Designing a minibinder against a DUF2190 family protein

Target, a DUF2190 family protein: MANTIFIAPAGKKIDVTELPAADTILPGTVGVLNNGNVALAGASAAGIKYIVGENVLGEIDQPYSAGETVQCHRPQSGEYYMVRLAASQTIARNAPLATAANGLVTAAGSNPVVAFADEAVTTGAGQTALIRVYIK

Starting binder: MKLKEKDIIDKTDPFNFIDQDGNKYIIFSVVMPIKHLDPSELNEEELEEQFKELAIKKALKKFPDADKSNIYVGPLLLKYKGKYVLYANVFIKQ

Predicted complex (target, then binder):
């Protein structure tokens, strides 16, 4: 596995909050606090709180199970993360992104922006992908 | 407790990164599970500093031409499934 969820900036001590998973959660999804647990954000979610980090001893494509402790990042301006882009997207670098269903991200349109694309990515039908983003 | 370089596990292969300001880095991540640590004997700052120095040493082995002053490490002591794990991203500015 070549990548981590938190990417940059250099030398920064990573801010991680540990929360139990409400359900199955992949690293790189957007999470919200739900009754003391981290749950997948829905489309156009208000109050995006977390980017789900990888299991520190696992791989970024290894999901957390319900009840498992999740390494959650609280994204701050100037930070870079890998997040999961929804299917059927054509994203240019610097495009604004919003939450989609199941903790994915999508082109924002007029919806609240949660991050900006740091690379161009295209996803096909039924295909999701990791995309590097930055936080303003 | 004294950490050993041989116990560091590469979590990622190195990869190139260019930030929005054009700064270029090589990045990789490392972990070290700590099998037995009494919480009453925990010194988080000491463990993180030792791990940082070992991570720098590992970076110089991977990239012998790198300058130590261009190596940045953000170590973190985490608790995972009742065990302690050291984690760090290592950045080598180009």

All structures and binding effects described here are computed, and none has been observed experimentally.

1. N89G, in the binder's fourth strand, leaves predicted binding unchanged. The asparagine hydrogen-bonds to the backbone of target F6, whereas glycine makes no steady contact. Binder K11 and Y87 now reach target T4, which may offset the loss. The starting design remains the baseline.

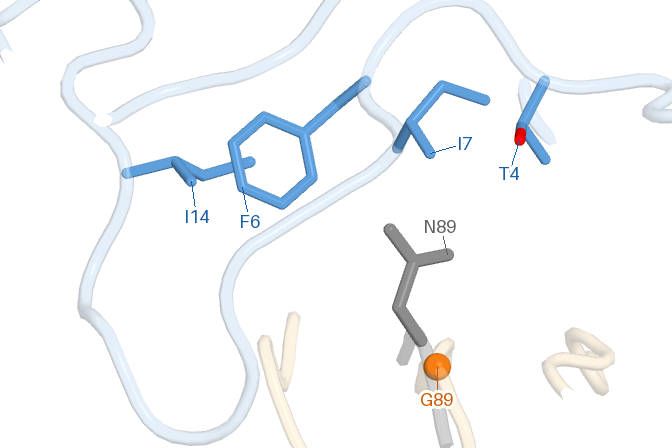
N89G near target T4, F6, I7 and I14, with the old side chain gray, the new one orange and target residues blue. Dashes in these pictures mark polar contacts in a single prediction; the text counts only contacts that most of the models share.

2. With I92V, further along that strand, predicted binding is stronger. Neither isoleucine nor the smaller valine touches the target steadily, so the contacts do not explain the gain. This design becomes the baseline.

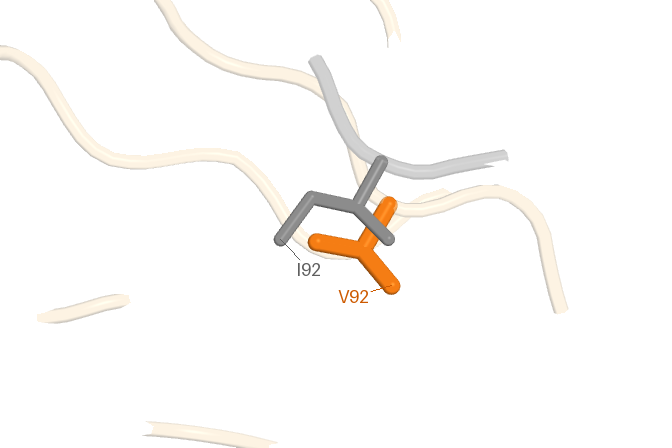
I92V, with no target residue close enough to be drawn.

3. G74N+F91H, in the third and fourth strands, improves predicted binding, and both substitutions are carried forward. Glycine only grazes target A10 and G11, while asparagine packs against G11 and I14 and hydrogen-bonds to the K12 backbone. Histidine keeps phenylalanine's contact with target A10 but trades packing on A8 and P9 for a hydrogen bond to the I7 backbone. Both suit a loop with accessible peptide groups, and this design cannot separate their contributions.

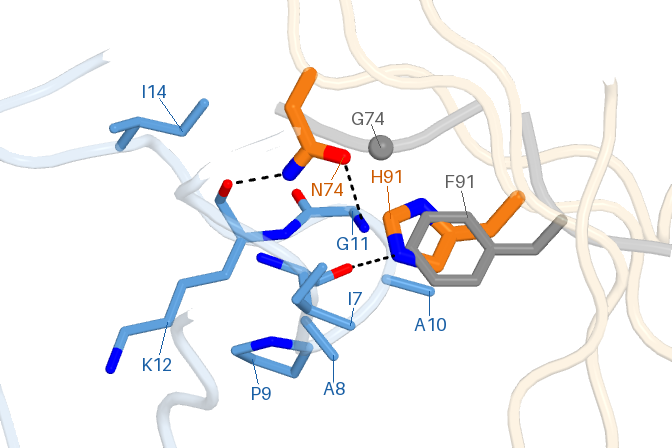
G74N+F91H along target residues I7 to K12 and I14.

4. N74Q makes no difference to predicted binding, and the baseline keeps asparagine. The longer amide lies along target G11, K12 and K13, giving up the I14 contact and the bond to the K12 backbone. That particular hydrogen bond appears replaceable.

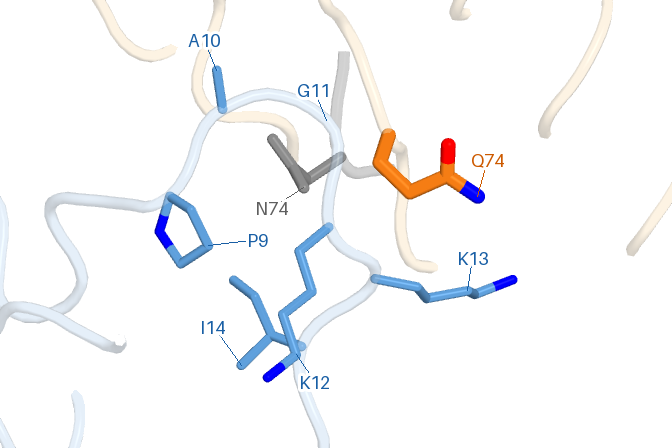
N74Q beside target G11, K12, K13 and I14.

5. Q20E+Y87F, in a loop and the fourth strand, is predicted to be harmful and is dropped. Glutamate keeps the backbone hydrogen bond to target Y80 but loses glutamine's packing on Y80 and Y134 and its bond to D118. Phenylalanine retains tyrosine's contacts with target E54 and V56 and adds I14. An acid replacing the partner of an aspartate is the likelier culprit, though neither substitution is tested alone.

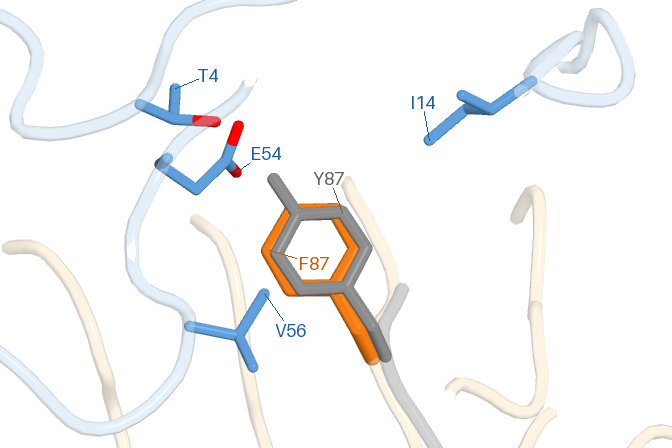
Y87F with target T4, I14, E54 and V56.

6. Predicted binding is unchanged by S29T, in the second strand. The added methyl group turns a glancing contact with target T4 into packing, apparently too small a gain to matter. Serine stays.

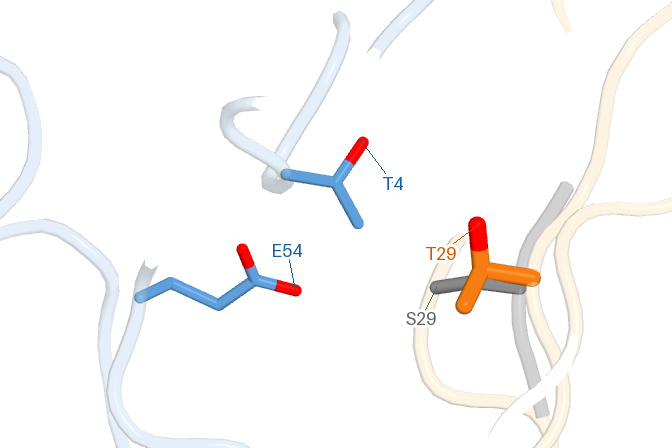
S29T near target T4 and E54.

7. Y80L, in the binder's third strand, is predicted to be harmless. Tyrosine packs on target N55, V56 and L57 and hydrogen-bonds to N55, while leucine only brushes these residues. The contacts do not show why so much can be given up at no evident cost. The baseline retains tyrosine.

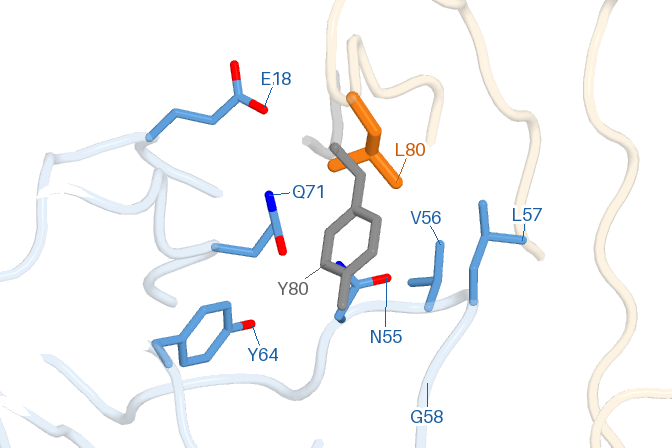
Binder Y80L facing target N55, V56, L57 and Q71.

8. I27V, in the second strand, has no effect on predicted binding and is not kept. The shorter side chain scarcely reaches target I7, on which isoleucine packs, suggesting that this hydrophobic contact is a minor one.

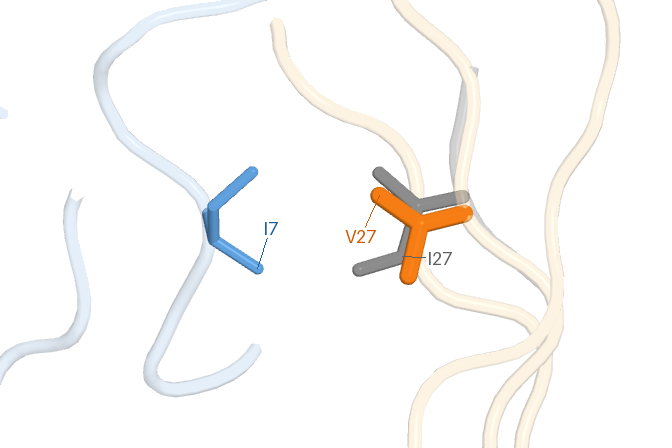
I27V beside target I7.

9. With N74R, predicted binding again matches the baseline. Arginine gives up asparagine's I14 contact and backbone bond and runs along target G11, K12 and K13, bringing its positive charge close to K13. Packing along the loop may balance the repulsion. Asparagine stays.

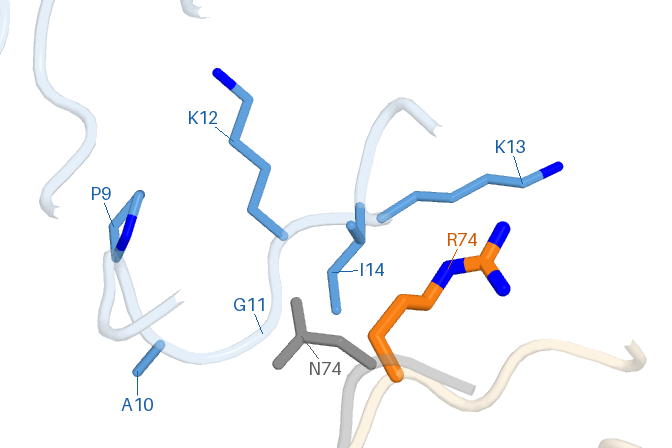
N74R alongside target G11, K12, K13 and I14.

10. Y87D leaves predicted binding unchanged and is not adopted. Tyrosine packs on target E54 and V56; aspartate still touches V56 but places a like charge near E54. Binder K11 loses its contacts with target N55, V56 and G58 and forms a salt bridge with E54, which may relieve the mismatch.

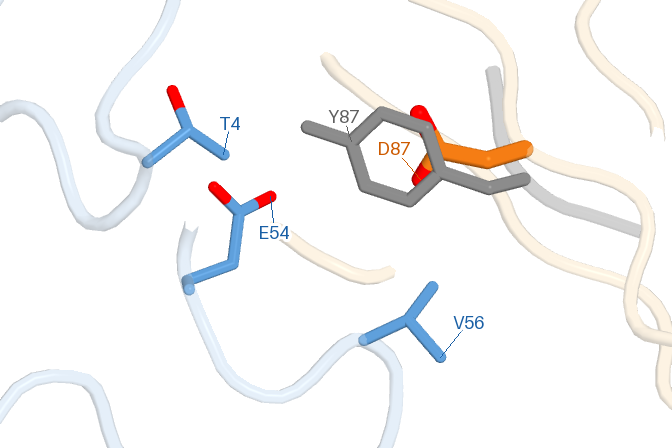
Y87D near target T4, E54 and V56.

11. Predicted binding is stronger with L78A, in the third strand, and this design becomes the baseline. Leucine packs on target Q71, whereas alanine reaches both Q71 and V56. Elsewhere, binder E44 gains a salt bridge with target K13, and binder N74 adds contacts with target F6 and the P9 backbone, although the bond from binder Y80 to target N55 goes. A smaller side chain making broader contact suggests that the strand can now settle closer to the target.

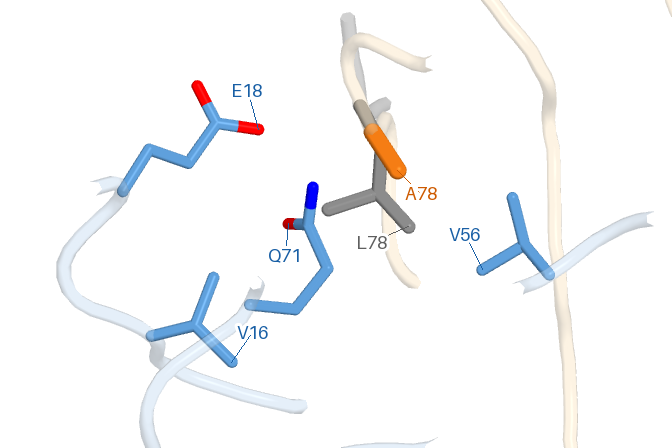
L78A among target V16, E18, V56 and Q71.

12. F17G+N89T, in the first and fourth strands, reduces predicted binding and is discarded. Glycine loses all of phenylalanine's packing on target I7, A8, Y80 and R132, and nearby binder D19 and Q20 lose contacts too. Threonine gives up asparagine's bond to the target F6 backbone and only skims F6 and I14. Since N89G loses that bond harmlessly, the missing ring is the more probable cause, though it is not isolated here.

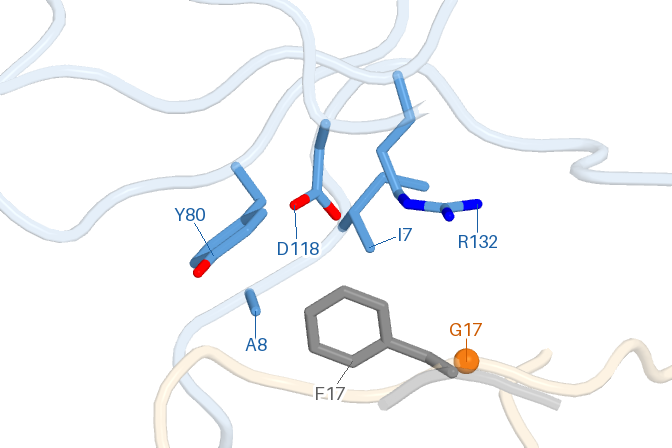
F17G with target I7, A8, Y80, D118 and R132.

13. N89E is predicted to be harmless, and the baseline stands. Glutamate exchanges the bond to the target F6 backbone for packing on T4 and F6. It also approaches the acidic target E54, but a new salt bridge between binder K11 and E54 may compensate, as with Y87D.

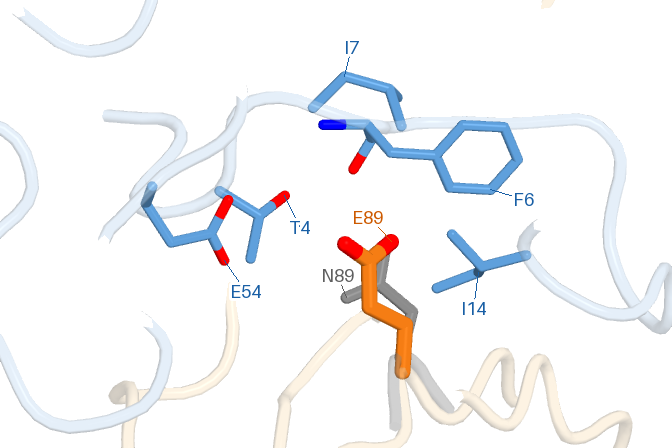
N89E near target T4, F6 and E54.

14. Predicted binding holds steady with E48D, in the binder's first helix. The shorter acid preserves the salt bridge with target K13 and also packs against it, so either length seems to serve. Glutamate is retained.

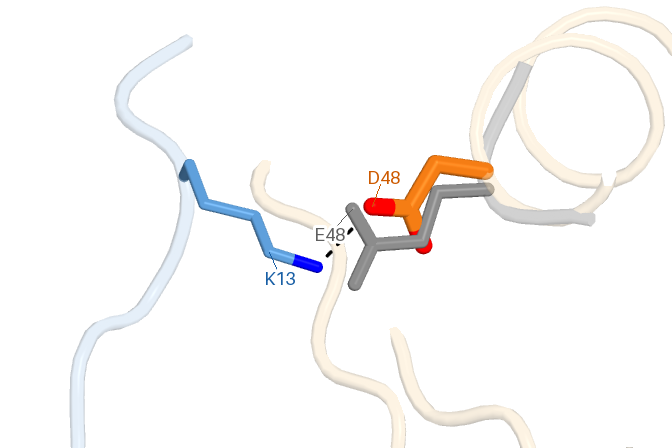
E48D beside target K13.

15. With P75H+L77Y, both in the third strand, predicted binding is weaker, and the baseline is kept. Histidine preserves proline's packing on target K13 and its backbone pairing with I14, and tyrosine, like leucine, hardly touches target E18. These local contacts explain little. However, the binder loses the E44 salt bridge to target K13 and the K79 packing on target E18, so one or both bulkier residues may disturb how the strand sits.

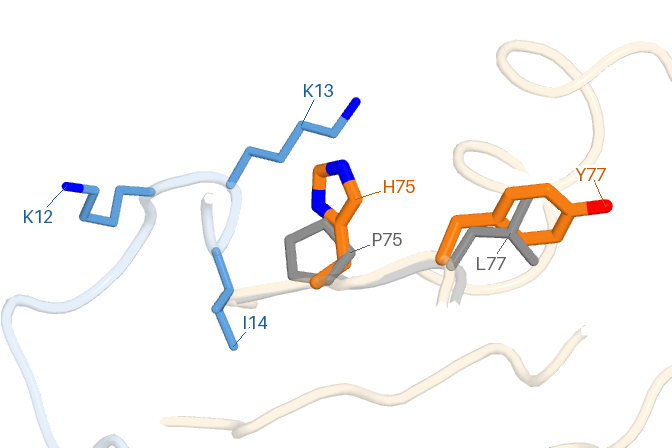
P75H+L77Y near target K12, K13 and I14.

16. D19E+K81R, in the first strand and a loop, makes predicted binding much weaker and is not carried forward. Arginine keeps lysine's salt bridge with target E68, but glutamate loses aspartate's packing on target Y80. Binder F15 and F17 also leave target I7, and F17 leaves A8, while binder I18 moves onto target I7 and Y80. This looks like a shifted first strand, which points toward D19E without proving it responsible.

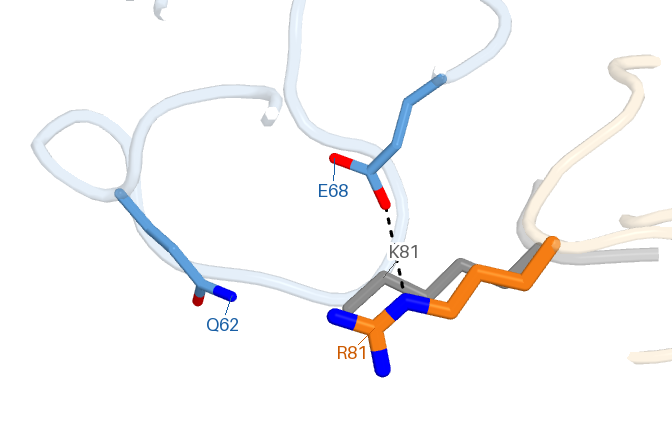
K81R with target Q62 and E68.

17. H91F, which restores the starting residue, leaves predicted binding unchanged, so histidine stays. The bond to the target I7 backbone gives way to packing along I7, A8, P9 and A10. Either ring apparently suits this loop, which suggests that G74N supplies most of the gain in design 3, although the baseline now also carries L78A.

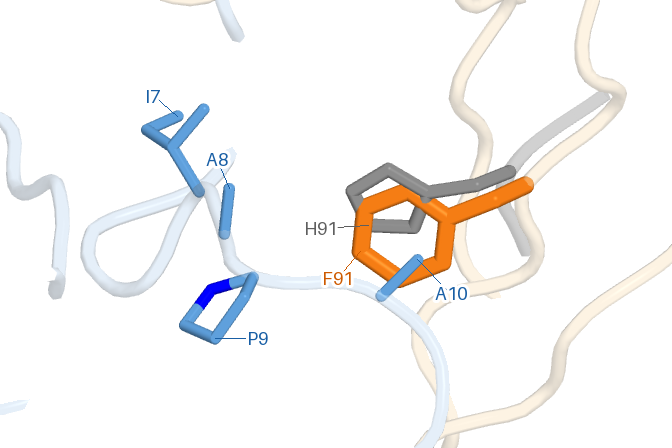
H91F against target I7, A8, P9 and A10.

18. F15L, in the first strand, is predicted to be harmful and is dropped. Phenylalanine covers target M1, A2 and I7, whereas leucine only just reaches A2. Hydrophobicity alone seems insufficient here, and the ring's reach probably matters.

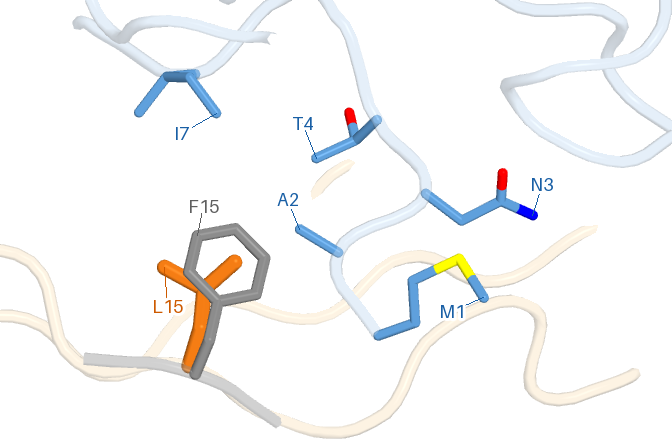
F15L near target M1, A2, N3, T4 and I7.

The best design overall is design 11, which carries G74N+L78A+F91H+I92V and has much stronger predicted binding than the start, with a confidently modelled interface.

Final binder: MKLKEKDIIDKTDPFNFIDQDGNKYIIFSVVMPIKHLDPSELNEEELEEQFKELAIKKALKKFPDADKSNIYVNPLLAKYKGKYVLYANVHVKQ

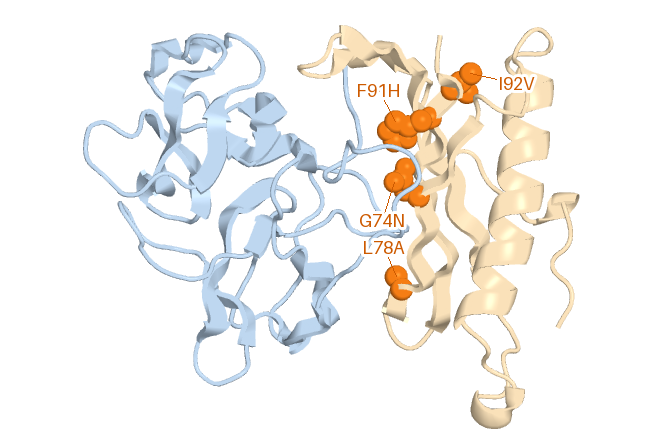
The final complex, with the target pale blue, the binder pale orange and side chains that differ from the start shown as orange spheres.

The predictions favor a binder whose first strand covers the target's N-terminal segment and the patch around target Y80. Binder position 15 prefers phenylalanine to leucine. The ring of F17, the short acid of D19 and the neutral amide of Q20 also look worth keeping, although each is changed only alongside another substitution.

On the third strand, the predictions favor alanine over leucine at binder position 78, facing target V56 and Q71. Position 74 seems to want a side chain that reaches the target's G11–K13 stretch, and asparagine, glutamine and arginine serve about equally. Binder P75 pairs with the backbone of target I14, while binder E44, E48, K79 and K81 complement the charges of target K13, E18 and E68. Position 91 accepts histidine or phenylalanine, and valine is favored at 92 for reasons the contacts do not reveal.

Binder positions 27, 29, 48, 80, 87 and 89 tolerate the single substitutions tried, even where a hydrogen bond is lost. What the predictions argue against is loosening the first strand's aromatic packing and, less certainly, placing an acid opposite target D118 or adding bulk at binder positions 75 and 77 together.